# A helical minibinder for PTS fructose transporter subunit IIA

Target, bacterial PTS fructose transporter subunit IIA: MELTEILTTDLILYPVQATTKEDVISQLVNVLVKNGKLSEPEEAKSAIIKREEVMTTGVGKGVALPHGKYAHTEEVLISFGISKEGVNFDAIDGQPVHIFVLLLTPEKYPSKHLKLLSKFSRMLNIAECREELLTADSATEIAEILYRYDKTM

Starting binder, 64 residues: SPFASDEGFLAILAHDAEGLPEAEREDFQRRLREIRRALERLRNGDPAAAAEIERLLDELVDSV

Folding the sequences together gives this model.
Amino acid sequence: MELTEILTTDLILYPVQATTKEDVISQLVNVLVKNGKLSEPEEAKSAIIKREEVMTTGVGKGVALPHGKYAHTEEVLISFGISKEGVNFDAIDGQPVHIFVLLLTPEKYPSKHLKLLSKFSRMLNIAECREELLTADSATEIAEILYRYDKTM
Amino acid sequence: SPFASDEGFLAILAHDAEGLPEAEREDFQRRLREIRRALERLRNGDPAAAAEIERLLDELVDSV
């Protein structure tokens, strides 16, 4: 599964202009609606917020991986966002989050997202990758960075 | 801690792995424990630990 197939440029929100955890989750879910990937945004947002309440996905170093289960898909849905200013996301290191990977996994296949979570865990743990993403000036540049790191792994 | 993001990623993966079938879940959790042990060695100054963590993460990605 290659990011070029599932994370097209139109699924990348740049810049994210959100001030709260709920707002950034809402905007990233709405990217999926705008692009015809998702029909029930309130159900998706509720699932992601409930998952955040169990354990924050703000993993540190400016990264969060908001995700939840969603009944109305057969495939994992993904959107990606960059906030230049950062968002208070209750990250485990107490720092603002700038890089967001949003995932919705099919309820029928509740572990289908694990490969993508593992890929992003490896990719976003690379400091150079995070630095390149934070200096990018467009969704197209962000996509090119993500695709390059995906291919070199 | 300087390893907060590594620990955060591993915690998310461990939590979400509960949805795997039992044999796959046991294998995935074993791989996560190997990575966590390598992180402990890295924190304790083992020079080989960083390369091992990268290899184990590659293997984890390929296991699912």
């Amino acid at each position: 599964m290659e990011l070029t197939e599932i994370l097209t440029t139109d699924l990348i929100l740049y810049p994210v202009q959100a001030t709260t955890k709920e707002d950034v989750i809402s905007q990233l879910v709405n990217v999926l609606v705008k692009n015809g990937k998702l029909s029930e945004p309130e159900e998706a947002k509720s699932a992601i917020i409930k998952r955040e309440e169990v354990m924050t996905t703000g993993v540190g170093k400016g990264v969060a991986l908001p995700h939840g289960k969603y009944a109305h898909t057969e495939e994992v849905l993904i959107s990606f966002g960059i906030s230049k200013e950062g968002v208070n996301f209750d990250a485990i290191d107490g720092q603002p989050v700038h890089i967001f990977v949003l995932l919705l996994t099919p309820e029928k296949y509740p572990s289908k997202h694990l490969k993508l979570l593992s890929k992003f865990s490896r990719m976003l743990n690379i400091a150079e990758c995070r630095e390149e993403l934070l200096t990018a000036d467009s969704a197209t540049e962000i996509a090119e960075i993500l695709y390059r790191y995906d291919k070199t792994m | 801690s300087p390893f907060a993001s590594d620990e955060g990623f591993l915690a998310i993966l461990a939590h979400d792995a509960e949805g795997l079938p039992e044999a796959e879940r046991e294998d995935f959790q074993r791989r996560l424990r190997e990575i966590r042990r390598a992180l402990e060695r890295l924190r304790n100054g083992d020079p080989a630990a960083a390369a091992e963590i990268e290899r184990l993460l590659d293997e984890l990605v390929d296991s699912v």

The site combined a helical stretch of the target, from P110 to N125, with a loop running through T57, V59 and K61. Hydrophobic residues such as L65, L114 and L117 lay beside the polar group of R51, H67 and H113. The binder laid its first helix across this surface, while its third helix faced the target's K115, S118, K119 and R122.

All structures and changes in binding described here were computed, and none was checked by experiment. Each variant was compared with the parent sequence, meaning the best design up to that point, and its mutations were carried forward only where stated.

## Helix 1 and the histidine pair

The variant S5N, D6L, V61E, V64W reduced predicted binding. In helix 3, the binder's E61 gained a salt bridge to the target's R122 but gave up contact with K115 and K119. In helix 1, N5 found new hydrogen bonds, whereas L6 could not keep the aspartate's bond to the target's N125. Backbone bonds to the target's S111 also disappeared, so the losses may have outweighed the gains.

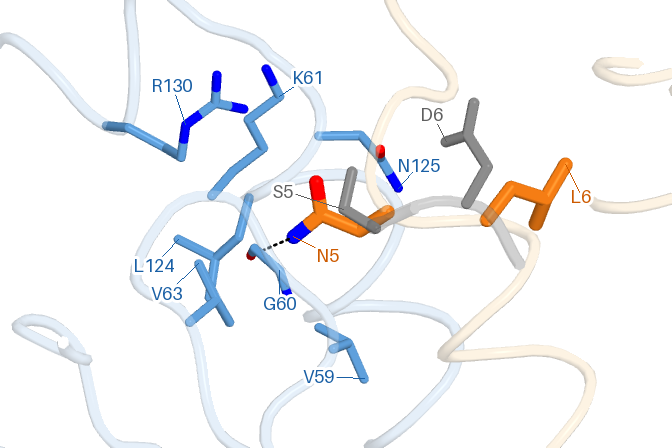
S5N and D6L near the target's G60, K61 and N125, with old side chains in gray, new ones in orange and target residues in blue. Only one of the repeated predictions is pictured each time, with dashes for its possible hydrogen bonds; the description keeps to bonds found in a majority of the models.

G8Q with D16E improved predicted binding, and this variant became the parent sequence. Where glycine had offered almost nothing, Q8 hydrogen-bonded to the backbone of the target's T56 and lay against V59 and I92. The binder's E16 kept the aspartate's salt bridge to R51 and hydrogen bonds to H67 and H113, and its longer chain also reached L117. Either mutation could have supplied the gain.

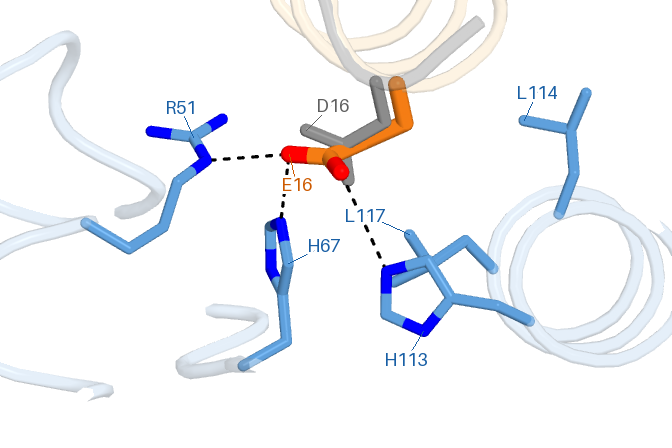
D16E among the target's R51, H67, H113 and L117.

With I12W and L20M, predicted binding was greatly reduced. The binder's I12 had rested against the target's T57, and L20, in the loop after helix 1, against P110, S111 and L114. The new complex could not be modelled reliably, so crowding by tryptophan was only a possible explanation.

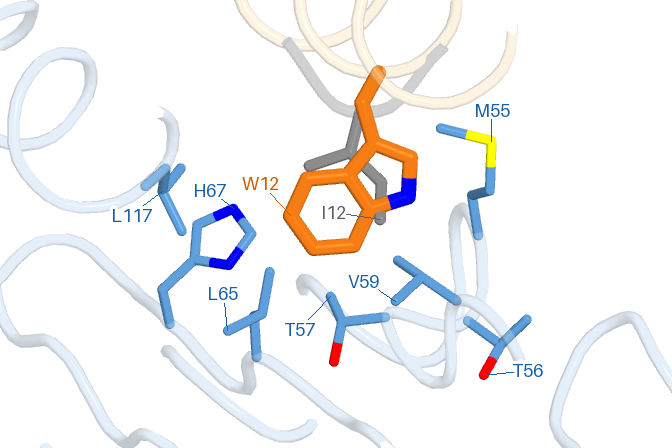
I12W near the target's T57, V59, L65 and H67.

E16Q alone reduced predicted binding. The glutamine still hydrogen-bonded to the target's H113, but the salt bridge to R51 and the bond to H67 were gone. Since the two side chains are nearly the same size, the result pointed to a need for the carboxylate.

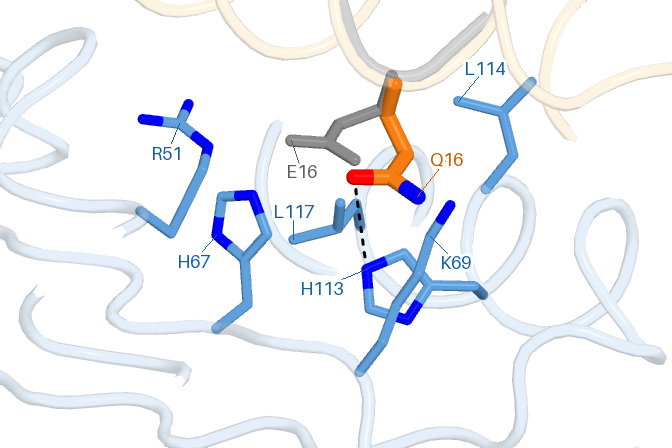
E16Q beside the target's R51, H67 and H113.

Predicted binding was sharply reduced by I12L with L13I. The binder's L12 added the target's H67 and L117 to its contact with T57, and I13 added L114 to L117 and S118, although D6 lost its bond to N125. These contacts did not explain so large a drop from simply moving side-chain branches.

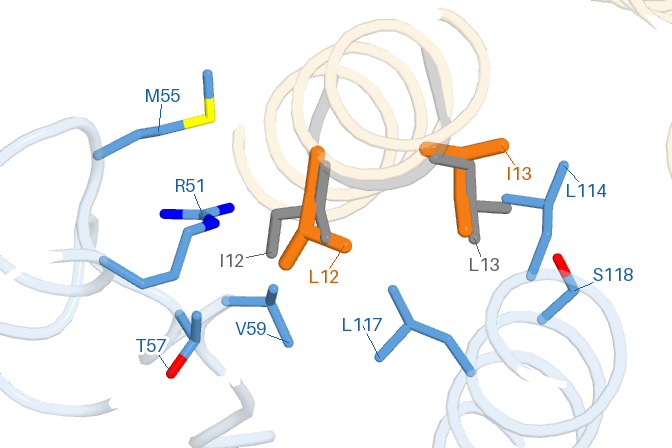
I12L and L13I facing the target's T57, L114, L117 and S118.

The combination L13Q, E16Q, A17E, D58S also greatly reduced predicted binding, leaving no trustworthy model. It removed the binder's acids that had paired with the target's R51 and R122, and put polar groups at positions 13 and 17, near L117 and L114. E16Q had already been costly alone, and the others probably added to that.

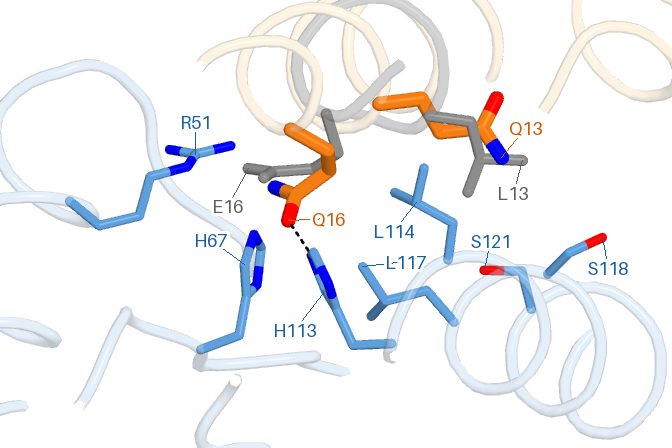
E16Q and L13Q near the target's R51, H67, H113 and L117.

## Helix 3 and the rim of the site

D58H with V64T reduced predicted binding. Histidine lost the salt bridge to the target's R122. At the binder's C-terminus, valine had touched the target's L114 and K115 and made a backbone bond to K115, which threonine only grazed. The binder's L13 also slipped away from L117 and S118, suggesting that the disturbance spread to helix 1.

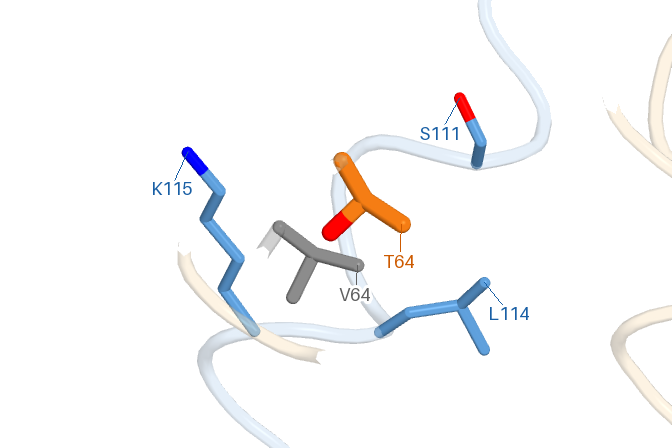
V64T beside the target's S111, L114 and K115.

L57W improved predicted binding and was carried forward. The helix 3 leucine had touched the target's R122, while tryptophan reached S121 as well. A broad aromatic ring suits the long, flat-ended arginine side chain, and fuller coverage of this surface was the likely benefit.

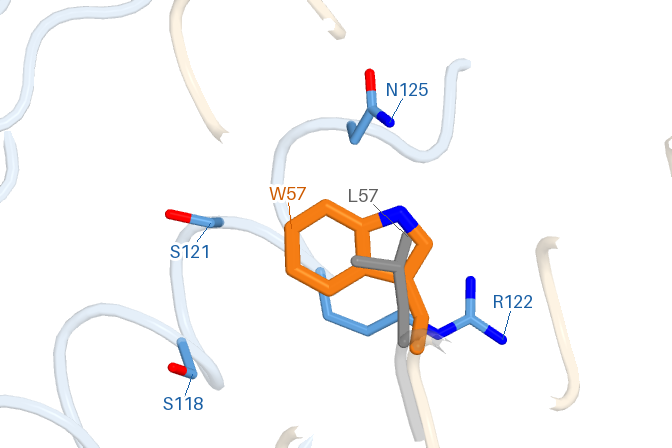
L57W against the target's S121 and R122.

Together, S5T, D6E, E24Q and V61I improved predicted binding, giving a new parent sequence. The binder's T5 kept its hydrogen bond to the backbone of the target's V59 and added nonpolar contact with that residue. E6 kept the bond to N125 and lay more fully against it, and Q24, in helix 2, gained a bond to S111. The binder's I61 retained valine's contacts with K115, S118 and K119, while W57 shifted from S121 to S118. No single mutation could be credited.

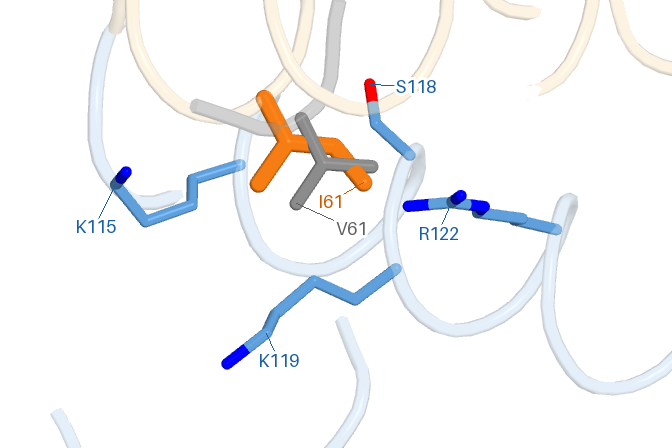
V61I near the target's K115, S118 and K119.

## The N-terminal turns

F9A left predicted binding essentially unchanged, and phenylalanine was retained. Its ring had contacted the target's V59, V63, L65, S121, L124 and N125, nearly all of which alanine gave up. A new salt bridge from the binder's E6 to the target's K61 may have compensated, but the contacts did not really account for the tolerance.

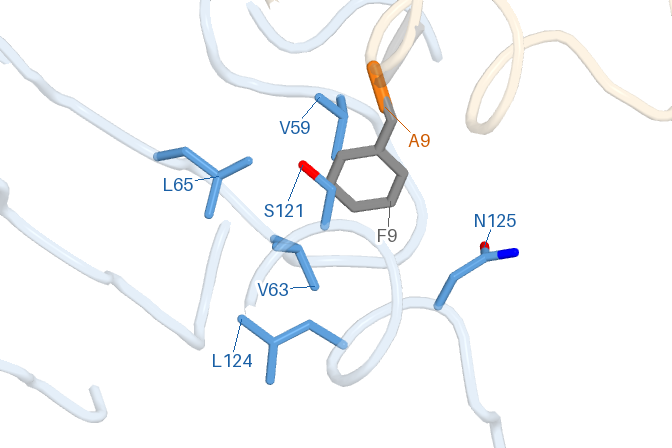
F9A amid the target's V59, V63, L65 and L124.

Predicted binding was reduced by T5E. Glutamate formed a salt bridge with the target's K61 but lost threonine's contact with V59, including the hydrogen bond to its backbone. An exposed ion pair competes with water, and here it was apparently worth less than a short hydroxyl side chain held close to the loop.

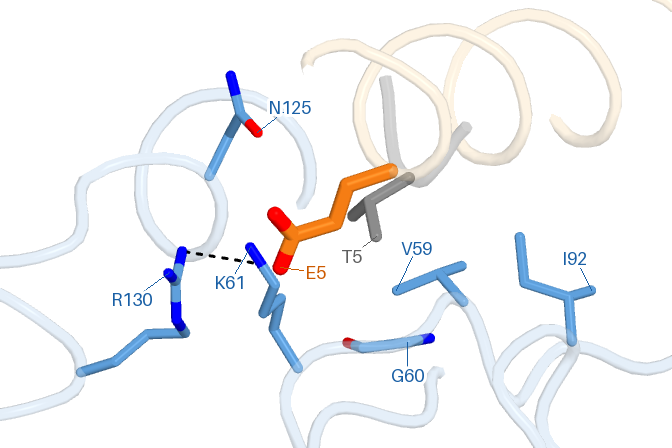
T5E beside the target's V59, G60 and K61.

## The loop after helix 1

L20K with L60I reduced predicted binding. Lysine kept contact with the target's L114 but not P110, and the binder's Q24 and V64 both let go of S111. Position 60 of the binder, in helix 3, only brushed the target's S118 with either side chain. That made the charge at 20 the more obvious suspect, though it was not tested alone.

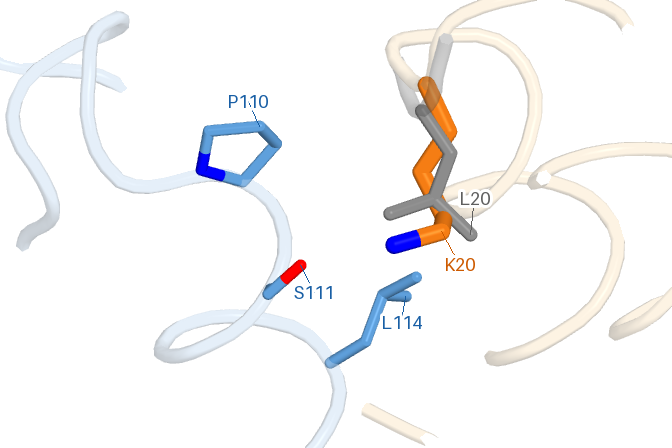
L20K near the target's P110, S111 and L114.

With L20Y, predicted binding stayed about the same, and the parent sequence kept leucine. Tyrosine preserved the contacts with the target's P110 and L114, reached Y109 and hydrogen-bonded to the P110 backbone. Meanwhile the binder's Q24 and V64 lost S111, and E16 lay less closely against H113, so gains and losses seemed to cancel.

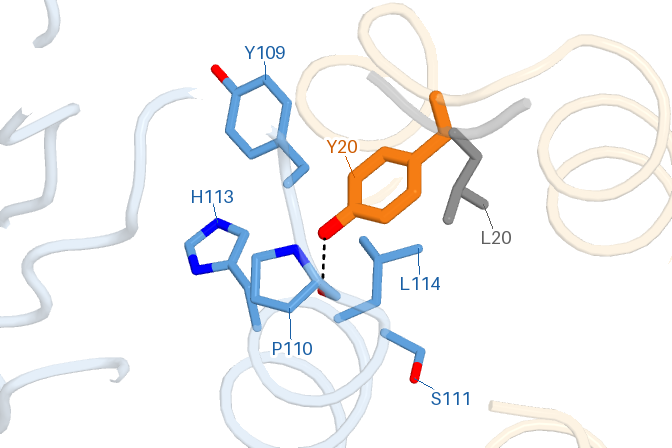
L20Y beside the target's Y109, P110 and L114.

## The binding face of helix 1

The variant I12V, L13R, E54Q, L60E reduced predicted binding. The smaller V12 only skimmed its surroundings, and R13 lost leucine's contact with the target's L117. In helix 3, the binder's Q54 replaced a salt bridge to the target's R122 with a neutral hydrogen bond. New bonds from the binder's E60 and W57 to S118 evidently did not make up the difference.

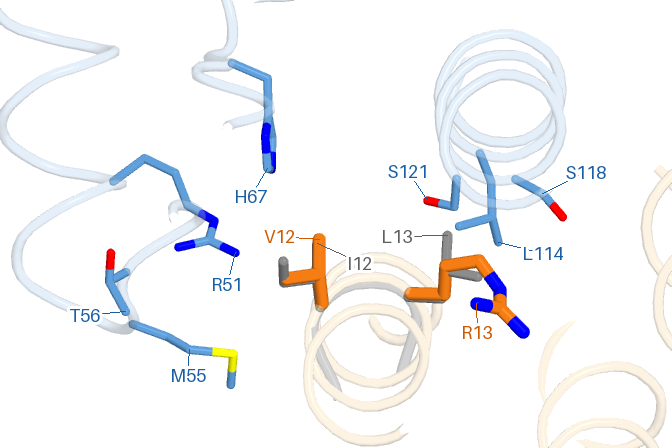
I12V and L13R near the target's M55, T56, H67 and S118.

A4M, E6F, F9Y and I61V together reduced predicted binding. The binder's M4 reached the target's I92 and D93, and valine at 61 kept isoleucine's contacts. However, F6 lost the hydrogen bond to the target's N125, and Y9 no longer touched V63 or L124. Because alanine had been tolerated at 9, lost ring contacts alone were an unconvincing explanation.

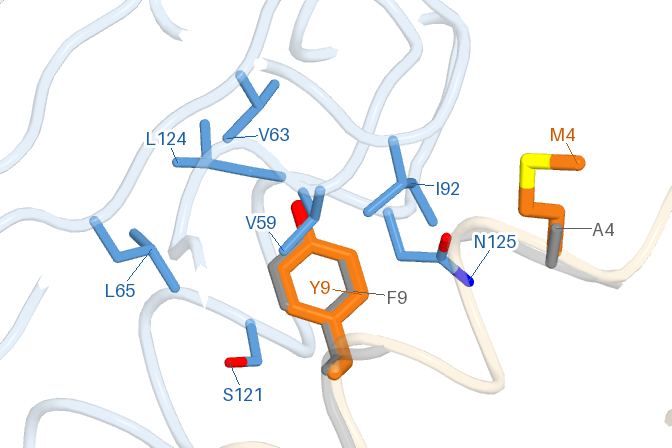
F9Y and A4M near the target's V59, L65, I92 and L124.

Predicted binding was strongly reduced with E6A and I12W. Tryptophan extended beyond the target's T57 to V59, L65, H67 and L117, but the binder's T5 and Q8 lost their hydrogen bonds to that loop's backbone. A6 bonded to N125 only through its main chain. The bulky ring may have wedged the helix away from the loop, despite touching more of the target.

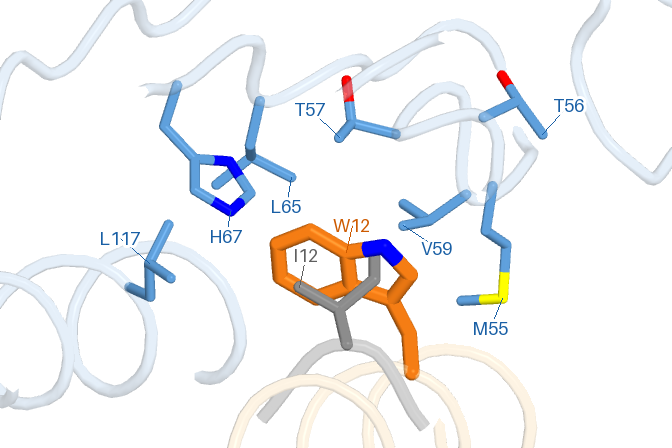
I12W among the target's T57, V59, L65, H67 and L117.

T5P, E6V, A17E and G19D greatly reduced predicted binding. Proline and valine lost the hydrogen bonds to the target's V59 and N125, and E17 found no lasting partner. The binder's D19 gained a salt bridge to K69, but its E54 lost one to R122. Releasing both N-terminal hydrogen bonds plausibly contributed.

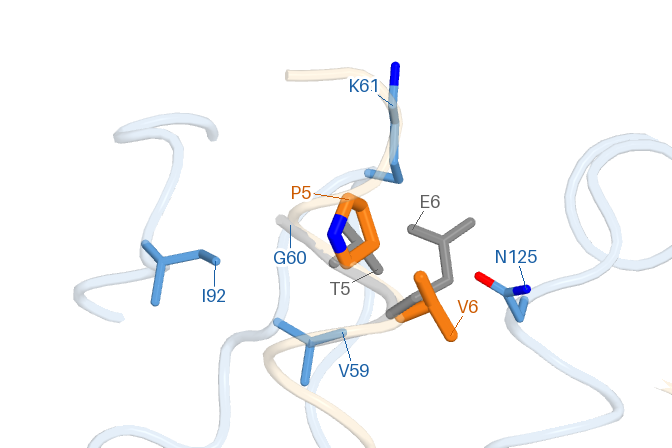
T5P and E6V near the target's V59, K61 and N125.

F9Q with F28W reduced predicted binding. Glutamine withdrew from the target's V63, L65 and L124 and hydrogen-bonded to N125, while the binder's E6 lost that partner. In helix 2, W28 added K115 to phenylalanine's contact with L114. An amide beside this hydrophobic patch may have been less welcome than alanine, though the tryptophan could also have been responsible.

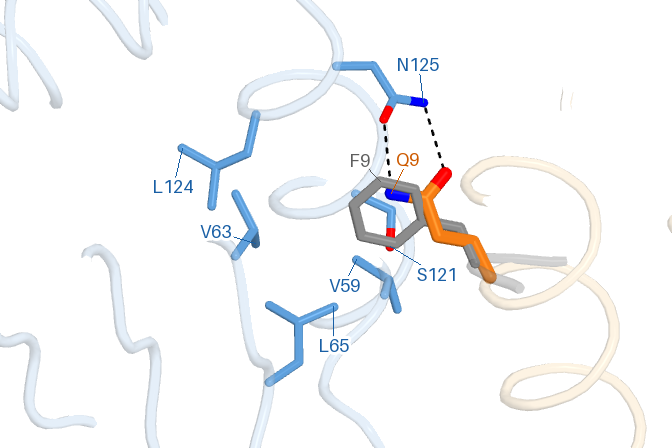
F9Q near the target's V59, S121 and N125.

With Q8P, F9Y, L13D and D58N, predicted binding was heavily reduced, and the binder could not be placed with confidence. Proline removed the side chain that had bonded to the target's T56 and may have distorted helix 1. Tyrosine added a hydroxyl near the L65 patch, aspartate put charge where leucine had met L117, and asparagine neutralized a partner of R122. Their separate effects could not be resolved.

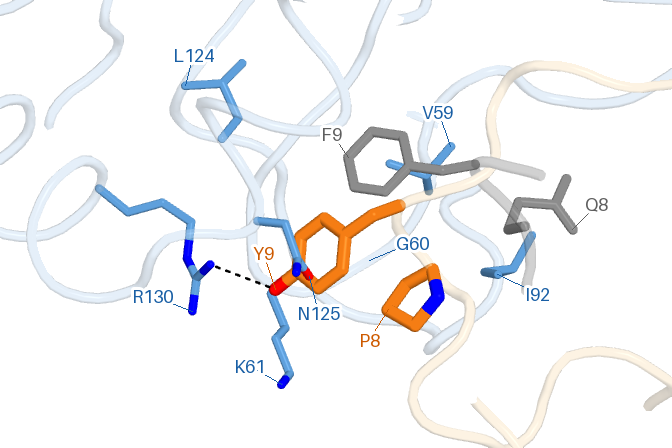
F9Y and Q8P near the target's V59, I92 and L124.

## The assembled interface

The best design carried S5T, D6E, G8Q, D16E, E24Q, L57W and V61I. Its predicted binding was greatly improved over the start, and its interface was modelled with confidence.

Final sequence: SPFATEEQFLAILAHEAEGLPEAQREDFQRRLREIRRALERLRNGDPAAAAEIERLWDELIDSV

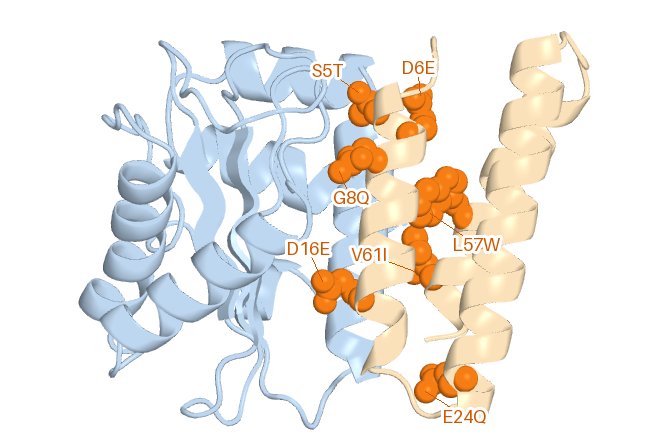
The final complex, with the target in pale blue, the binder in pale orange and side chains that differ from the start as orange spheres.

## What this target wants

The predictions favored a binder anchored by helix 1 and supported by helix 3. The clearest evidence came from single mutations: a carboxylate at binder position 16 for the target's R51, H67 and H113, tryptophan at 57 against R122, and threonine rather than glutamate at 5 for the V59 backbone.

Combined mutations supported, less directly, glutamine at binder position 8 for the target's T56, an acid at 6 for N125, glutamine at 24 for S111, and acids at 54 and 58 for R122. They also favored aliphatic residues at 61 and 64 along K115. Every variant that altered the binder's I12 or L13 had reduced predicted binding, though neither was changed alone. Positions 9 and 20 allowed some nonpolar or aromatic alternatives, accepting alanine and tyrosine respectively.

The predictions argued against neutralizing E16 and, more tentatively, against bulk at 12, polar groups at 13, charge at 20 and proline early in helix 1. Added contacts generally did not pay when they came at the expense of the binder's existing hydrogen bonds and salt bridges.